Changes to a minibinder against a bacterial terminase small subunit

Target, the terminase small subunit: MHIVSPLGQPPRYDSAWPIILDAIADGSSLKSALRLLNPCPSYSWAKKQLRNDPELKAAYREAQQDRADRLAEQLIELADTPMPEGLDGPSKSAWVQKLRVQIDVRKWTAAKLHPRTYGERLDVSVTETQISITAALAEAERRVIEGKLIDMGE

Starting binder: SEEEQEEIIEELADIIAEILDSDLDDPKNLARVEAIIEAAMRIASALESGPITPEEFAAFLDAIEEEDPDDAEEVRRAISDFFRSVAERSRHQ

This is the structural model for those sequences.
Amino acid sequence: MHIVSPLGQPPRYDSAWPIILDAIADGSSLKSALRLLNPCPSYSWAKKQLRNDPELKAAYREAQQDRADRLAEQLIELADTPMPEGLDGPSKSAWVQKLRVQIDVRKWTAAKLHPRTYGERLDVSVTETQISITAALAEAERRVIEGKLIDMGE
Amino acid sequence: SEEEQEEIIEELADIIAEILDSDLDDPKNLARVEAIIEAAMRIASALESGPITPEEFAAFLDAIEEEDPDDAEEVRRAISDFFRSVAERSRHQ
């Protein structure tokens, strides 16, 4: 089914947002969800409507929490993904790094979109490969603070 | 405000999701993606702890859009320069 706004008219609030919200709840970013519409509404248009409509904003936040659930479900599938056969040493390293990125991003995003449910659980239930990025973020934050002290000493 | 911080964090999550759609099998793209994701996560932490303003965040977004997405080293340099700028502003306050 094609969802189309007439050319030269802004997308209608009533017809666009159920499609946008359903796509977000199924795991899509707002930008990706907007691409389902033709013509595609701008990101600014969507954000302006969210700021001006508290009921829409509440539905959007609920859809983002559903998105966090979908991202968390995907972590299990990614964690069970076997490494392809026949990779040489550098390719094995690249594949592991790619998997770490995919897992860490989903964990982080779910924690930010639905912190009540995922802010603490994902730190415990995800693979040990997640430790390196989380630890790097904590160390980087400490280095920004220490960097201020060191830079002042220069 | 808290509402403004939530909007910025949602926007960072959208940026990260868009970046993950790139070809992660290309080592140059993977390195770029890691640098941008690390920067976004650090900015989110800084916003939650309060040392970075929405104006500074907007400047970071502008710097990322101006960089060539295929050059991970330029992205890393822009991120480092941004955090150095934040550190210098804190010294003047």
């Amino acid at each position: 089914m094609h969802i189309v706004s007439p050319l030269g008219q802004p997308p209608r609030y009533d017809s666009a947002w159920p499609i946008i919200l359903d796509a977000i709840a199924d795991g899509s970013s707002l930008k990706s969800a907007l691409r389902l519409l033709n013509p595609c509404p701008s990101y600014s248009w969507a954000k302006k409507q969210l700021r001006n409509d508290p009921e829409l904003k509440a539905a959007y936040r609920e859809a983002q929490q559903d998105r966090a659930d979908r991202l968390a479900e995907q972590l299990i599938e990614l964690a069970d993904t076997p490494m392809p056969e026949g990779l040489d040493g550098p390719s094995k390293s690249a594949w592991v790094q790619k998997l770490r990125v995919q897992i860490d991003v989903r964990k982080w995003t779910a924690a930010k979109l639905h912190p009540r449910t995922y802010g603490e659980r994902l730190d415990v239930s995800v693979t040990e490969t997640q430790i390196s990025i989380t630890a790097a973020l904590a160390e980087a934050e400490r280095r920004v603070i220490e960097g201020k002290l060191i830079d002042m000493g220069e | 405000s808290e509402e403004e911080q939530e909007e910025i964090i949602e926007e960072l999550a959208d940026i990260i999701a868009e970046i993950l759609d790139s070809d992660l099998d290309d080592p140059k793209n993977l390195a770029r993606v890691e640098a941008i994701i690390e920067a976004a996560m650090r900015i989110a932490s800084a916003l939650e702890s309060g040392p970075i303003t929405p104006e500074e965040f907007a400047a970071f977004l502008d710097a990322i859009e101006e960089e060539d997405p295929d050059d991970a080293e330029e992205v890393r340099r822009a991120i480092s320069d941004f955090f150095r700028s934040v550190a210098e502003r804190s010294r003047h306050q």

All structures and binding outcomes here were computed, and none was measured.

1. Predicted affinity following Glu7Tyr + Asp14Ile in the binder fell sharply relative to the starting design, the first baseline. Glu7 had formed salt bridges with target Arg51 and Lys57, while Asp14 had paired with target Arg67, hydrogen-bonded to Tyr43 and packed against Ser29. The variant could not be placed with confidence. Removing two acids from such a basic surface was probably costly, though their shares could not be separated.

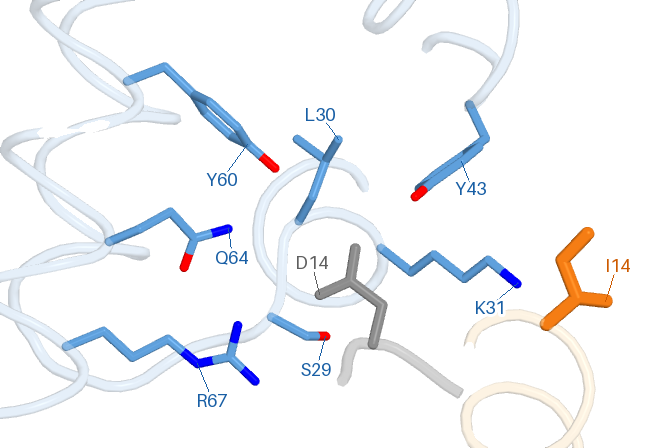
Asp14Ile laid onto the earlier pose near target Ser29, Tyr43 and Arg67, with the old side chain gray, the new one orange and target residues blue. Each close-up shows one of several predicted models, with close polar atoms joined by dashes; only those that persist from model to model count as bonds in the text.

2. The Ala13Asn + Leu24Lys substitutions greatly reduced predicted affinity, leaving no reliable pose. Ala13, in the first helix, had only grazed target Arg67, Trp108 and Thr109, and Leu24, in the following loop, had rested against target Lys98. Asparagine may have been too large for its spot, or the new lysine may have repelled Lys98.

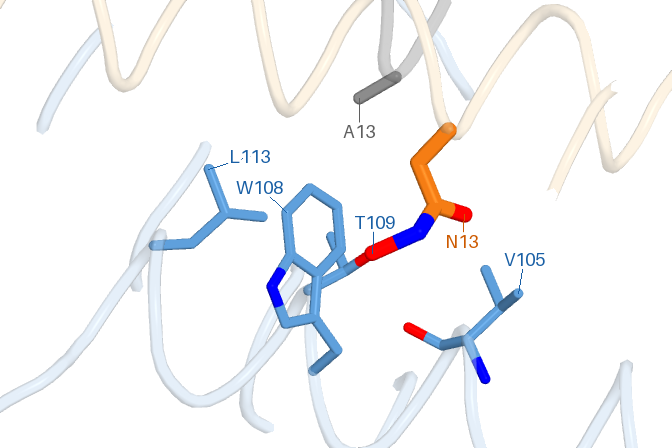
Ala13Asn near target Val105, Trp108, Thr109 and Leu113.

3. The modelled grip of the Leu20Trp + Arg91Glu variant loosened, and its placement was uncertain. Leu20 had packed against target Val105, whereas Arg91, in the last helix, had no stable contact. A rigid indole too bulky for the site was a plausible cause, but it was not tested alone.

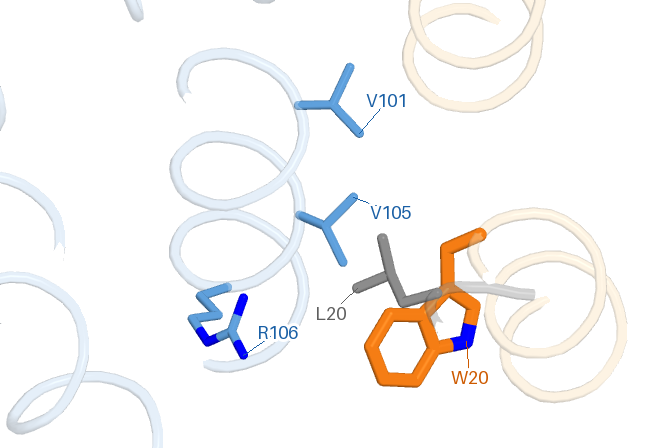
Leu20Trp laid onto the earlier pose, beside target Val101, Val105 and Arg106.

4. Binding-wise, the Asp21Glu variant was predicted to be improved. Asp21, in the first helix, had no steady partner, but glutamate hydrogen-bonded to target Ser32 and formed a salt bridge with Arg35. The extra methylene apparently brought the same charge within reach. Although the pose shifted and binder Glu7 lost its bridge to target Arg51, this became the baseline.

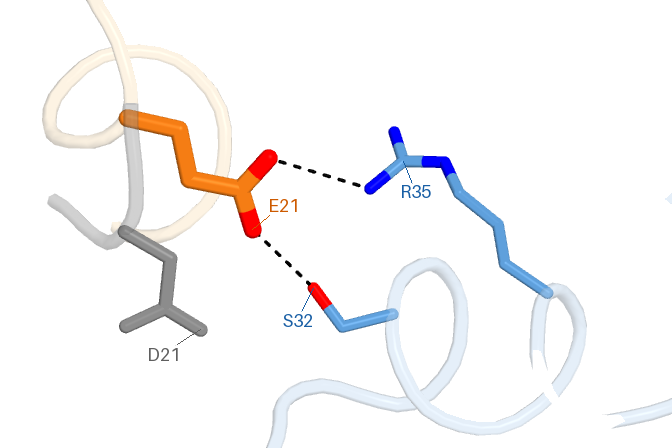
Asp21Glu with target Ser32 and Arg35, the old binder laid onto the new pose.

5. Ala17Arg + Arg77Ile in the binder gave what was likely a much poorer binder than the baseline, with no convincing predicted complex. Ala17 had sat at the edge of contact with target Ser29 and Arg67, and Arg77 had no lasting contact. A long, positive side chain beside target Arg67 could have caused both crowding and repulsion, although Ile77 may also have contributed.

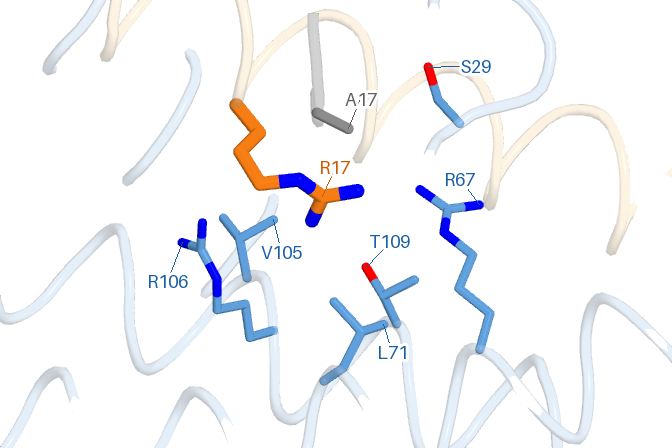
Ala17Arg near target Ser29, Arg67 and Arg106.

6. Computed affinity following Leu20Met + Asp71Ser increased over the baseline. Where leucine had packed only against target Val105, methionine also reached Val101 and Gln102 in a shifted pose. Its flexible, unbranched chain seemed well suited to lying along that target helix. Position 71 made no steady contact before or after, which pointed toward Met20 without isolating it. Both changes were carried forward.

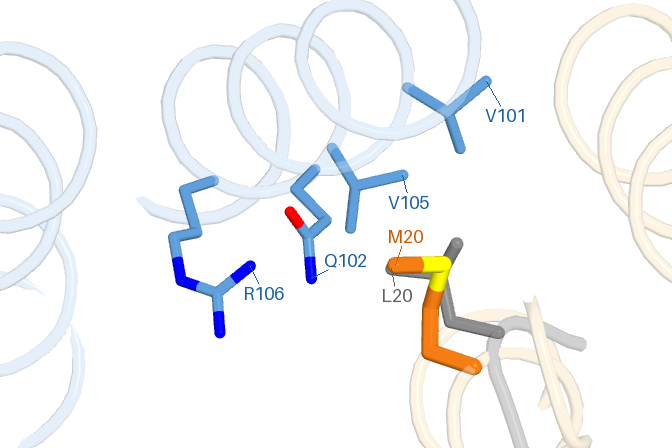
Leu20Met with target Val101, Gln102, Val105 and Arg106.

7. The Leu30Gln + Arg42Tyr + Pro54Lys substitutions cut predicted affinity severely, and no dependable pose emerged. Of the three binder residues, only Leu30 had a steady role at the interface, packing from the second helix against target Gln97, Lys98 and Val101. A polar amide was presumably a poor replacement for that nonpolar contact, though the other changes might have affected the fold.

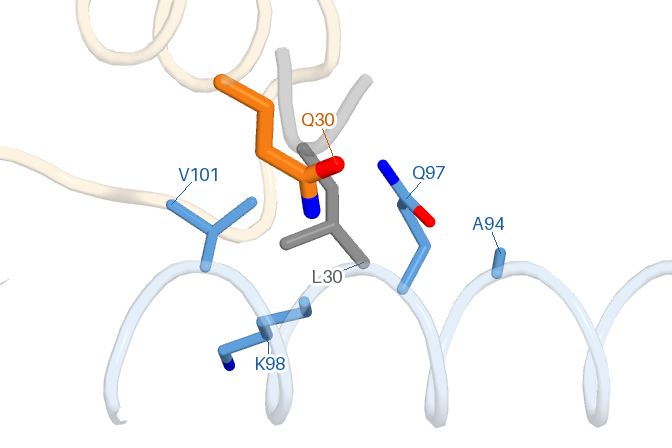
Leu30Gln near target Ala94, Gln97, Lys98 and Val101.

8. The predicted grip of the Ala17Tyr variant loosened. Tyrosine did more than alanine had, packing against target Leu71 and hydrogen-bonding to Arg106. However, the binder moved. Its Ala13 gained packing on target Trp108 and its Glu18 a hydrogen bond to Ser29, but its Asp14 stopped packing on target Tyr43 and its Glu21 lost Arg35. Accommodating the ring apparently cost more than the new contacts returned.

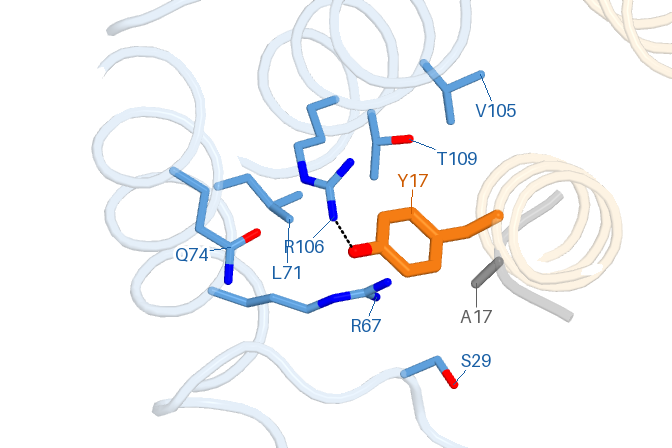
Ala17Tyr near target Arg67, Leu71 and Arg106.

9. For binding, the Glu11Asp + Arg42His + Glu74Asn variant was modelled as improved. Glu11 had simply packed against target Tyr43. Aspartate kept that contact and added a hydrogen bond to Tyr43 and a salt bridge to target Lys47, while the adjusted pose restored the bridge from binder Glu7 to target Arg51. The shorter acid seemed better positioned, although indirect help from positions 42 and 74, neither in steady contact, could not be excluded. All three entered the baseline.

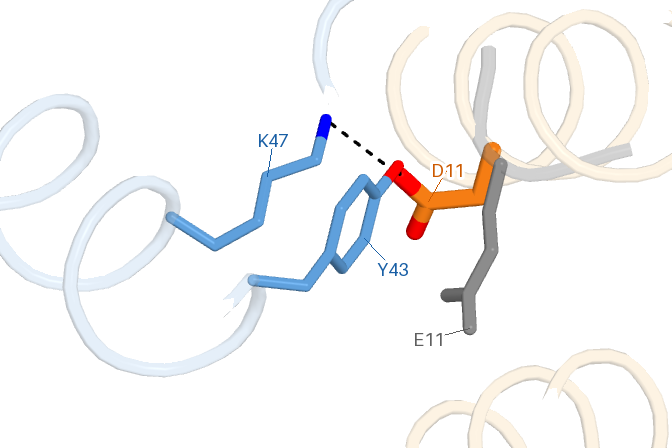
Glu11Asp with target Tyr43 and Lys47.

10. Ala31Asp + Arg77Ile in the binder produced a far poorer predicted binder than the baseline. Neither position engaged the target steadily, before or after, yet the pose changed. Binder Glu6 and Glu10 lost their bridges to target Arg61 and Lys47, and binder Asp14 lost its hydrogen bond to Tyr43. Gains elsewhere included a bridge from binder Glu7 to target Lys57. The contacts did not explain why these changes moved the binder.

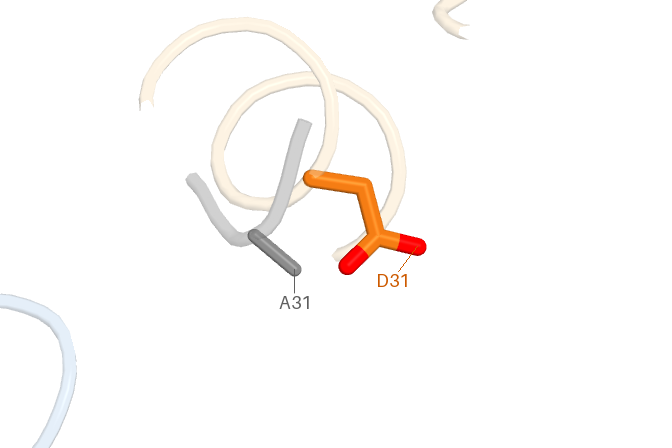
Ala31Asp, the old binder laid onto the new pose, with no target residue close enough to draw.

11. Expected affinity following Ile9Leu + Leu24Val dropped far below the baseline, and the complex could not be modelled confidently. Ile9 had packed against target Lys112, and Leu24 against target Lys98. Both replacements were still hydrophobic, so shape or reach probably mattered at one or both sites, where the binder leaned on a lysine side chain.

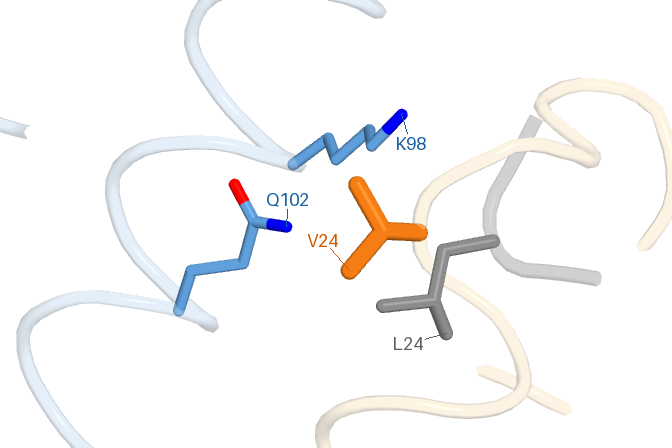
Leu24Val laid onto the earlier pose, near target Lys98 and Gln102.

12. The Met20Ile + Met41Gln + Ala44Asp substitutions strongly reduced predicted affinity. Isoleucine kept only target Val105 among methionine's partners, and Gln41 gave up the packing of Met41 on target Trp108. Asp44 traded alanine's packing on that ring for a hydrogen bond to it and a salt bridge to target Lys112. As the pose shifted, binder Glu10 and Glu21 lost their bridges, while Glu7 gained one. The new polar contacts seemingly did not compensate for these losses.

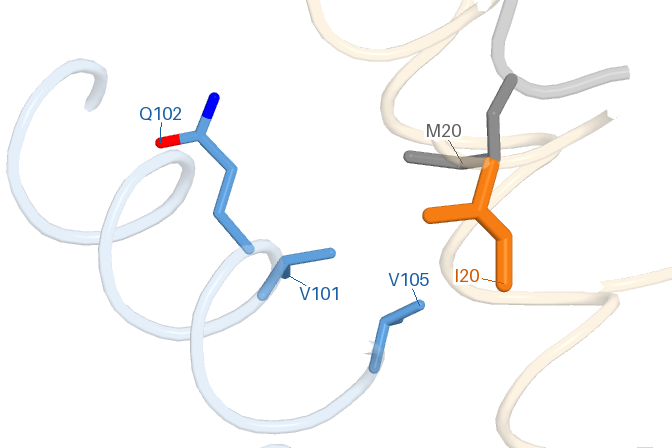
Met20Ile with target Val101, Gln102 and Val105.

13. The computed grip of the Leu12Val + Ile16Gln + Arg89Tyr variant loosened drastically, with no trustworthy pose. Ile16 had packed against target Val105 and Trp108, Leu12 had only brushed Trp108, and Arg89 had no steady partner. Putting a polar glutamine against that hydrophobic patch was the likeliest explanation, though it was not isolated.

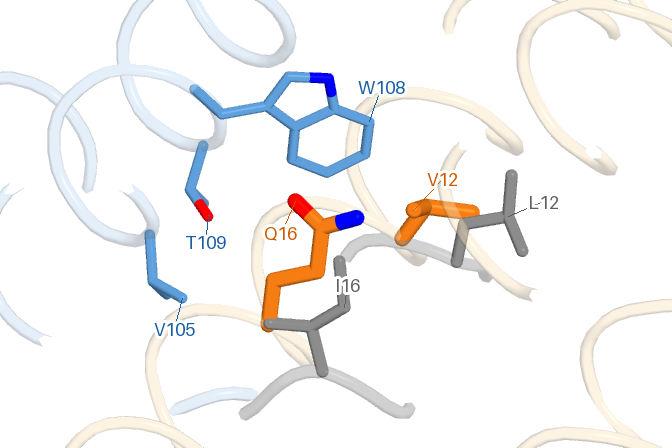
Ile16Gln and Leu12Val laid onto the earlier pose, near target Val105, Trp108 and Thr109.

14. Binding-wise, the Leu30Arg + Ala78Ser variant was predicted to be badly impaired, and its position on the target was unresolved. Ala78 had no stable contact, but arginine replaced the leucine lying against target Gln97, Lys98 and Val101, bringing a positive charge near the lysine. Together with design 7, this suggested that binder position 30 needed a nonpolar side chain.

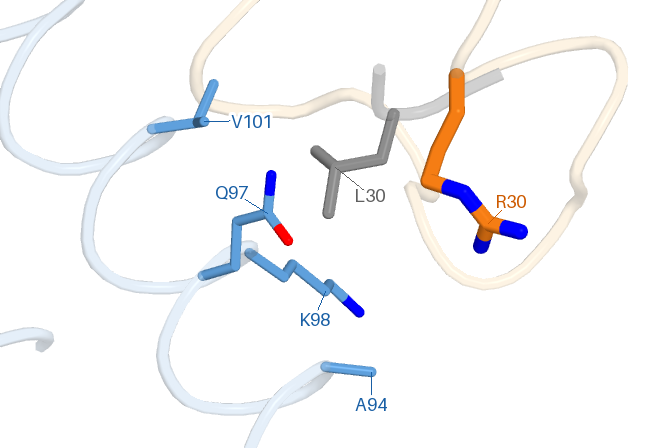
Leu30Arg laid onto the earlier pose, near target Gln97, Lys98 and Val101.

15. Glu3Asp + Ala44Leu + Glu48Arg in the binder was, by prediction, likely a poorer binder than the baseline. Asp3 lost glutamate's faint contact with target Arg61. Leu44 packed against target Val126 and Gln130 instead of Trp108, and the charge reversal at 48 removed a salt bridge to target Lys112. The binder settled differently, gaining some packing but losing the bridges from its Glu6 and Glu10. The lost charge pairs probably outweighed the gains.

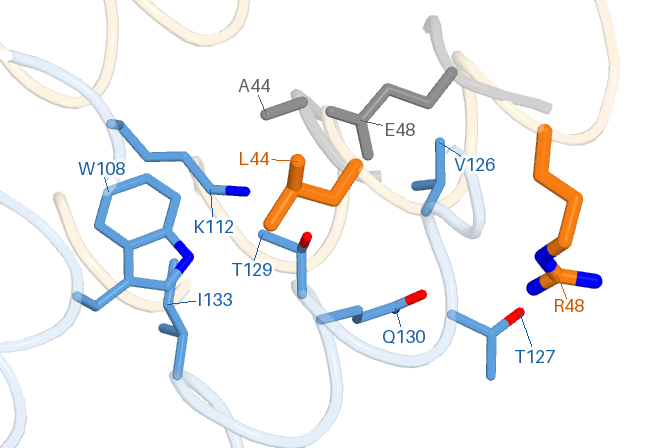
Ala44Leu and Glu48Arg near target Trp108, Lys112, Val126 and Gln130.

16. Predicted affinity following Asp25Asn + Ile37Leu increased relative to the baseline. In the loop, Asn25 replaced a salt bridge to target Lys98 with a hydrogen bond. In the second helix, Leu37 packed against target Asp104, Val105 and Trp108, where isoleucine had reached only Val105. With the shift in pose, binder Glu18 gained a bridge to target Lys31, Glu21 a hydrogen bond to target Ser32, and Val33 packed on target Val101, which Met20 released. Leucine's branching may have filled the patch better, but the changes were tested only as a pair, and both were kept.

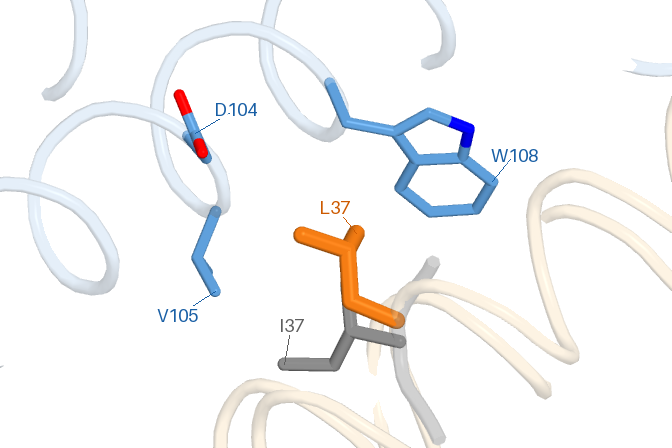
Ile37Leu with target Asp104, Val105 and Trp108, the old binder laid onto the new pose.

17. The Met20Ile substitution greatly reduced modelled affinity and left no confident placement. Methionine had been packing against target Gln102 and Val105, and the shorter, beta-branched isoleucine presumably could not follow the same path. As a single change, it showed that Ile20 could be harmful without the other changes of design 12.

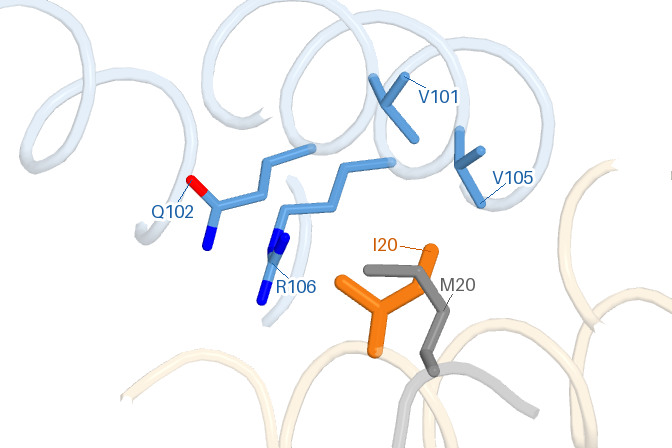
Met20Ile near target Val101, Gln102, Val105 and Arg106.

18. The expected grip of the Ala17Tyr + Arg77Ile variant loosened greatly. Tyrosine packed against target Arg67 and Leu71, and binder Glu7 and Asp14 gained contacts, but Glu21 lost its bridge to target Arg35, as in design 8. Ile77 had no steady contact. Every design containing it fared much worse, although it was never tested alone.

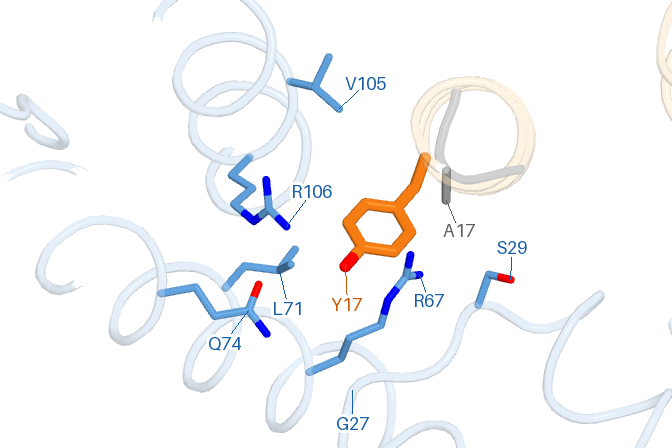
Ala17Tyr near target Ser29, Arg67, Leu71 and Arg106.

The best overall was design 16, which had a confidently modelled interface and was predicted to bind far better than the start. It carried Glu11Asp + Leu20Met + Asp21Glu + Asp25Asn + Ile37Leu + Arg42His + Asp71Ser + Glu74Asn.

Final binder: SEEEQEEIIEDLADIIAEIMESDLNDPKNLARVEAILEAAMHIASALESGPITPEEFAAFLDAIEEEDPDSAENVRRAISDFFRSVAERSRHQ

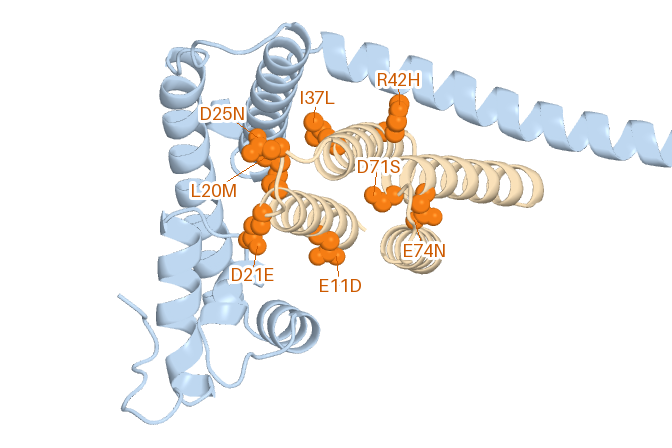
The final complex, with the target pale blue, the binder pale orange and the changed side chains as orange spheres.

For this target, the predictions favored acids along the binder's first helix, at positions 3, 6, 7, 10, 11, 14, 18 and 21, facing target Lys31, Arg35, Lys47, Arg51, Lys57, Arg61 and Arg67. Length appeared to matter, with glutamate preferred at 21 and aspartate present at 11 in the best design, where it joined Asp14 in hydrogen-bonding to target Tyr43.

They also favored nonpolar side chains against the target helix bearing Val101, Val105 and Trp108, supplied by binder Ile16, Met20, Leu30, Val33, Leu37, Ala40 and Met41. At the edges, binder Ile9 and Leu24 packed against target Lys112 and Lys98, and neutral Asn25 sufficed as a polar partner for Lys98.

The clearest things to avoid were isoleucine at binder position 20 and tyrosine at 17, where alanine fared best. Evidence from combined changes also argued against polar residues at 16, 30 and 41, tryptophan at 20, isoleucine at 77, removing the acids at 7 and 14, and adding positive charge near the target's lysines and arginines.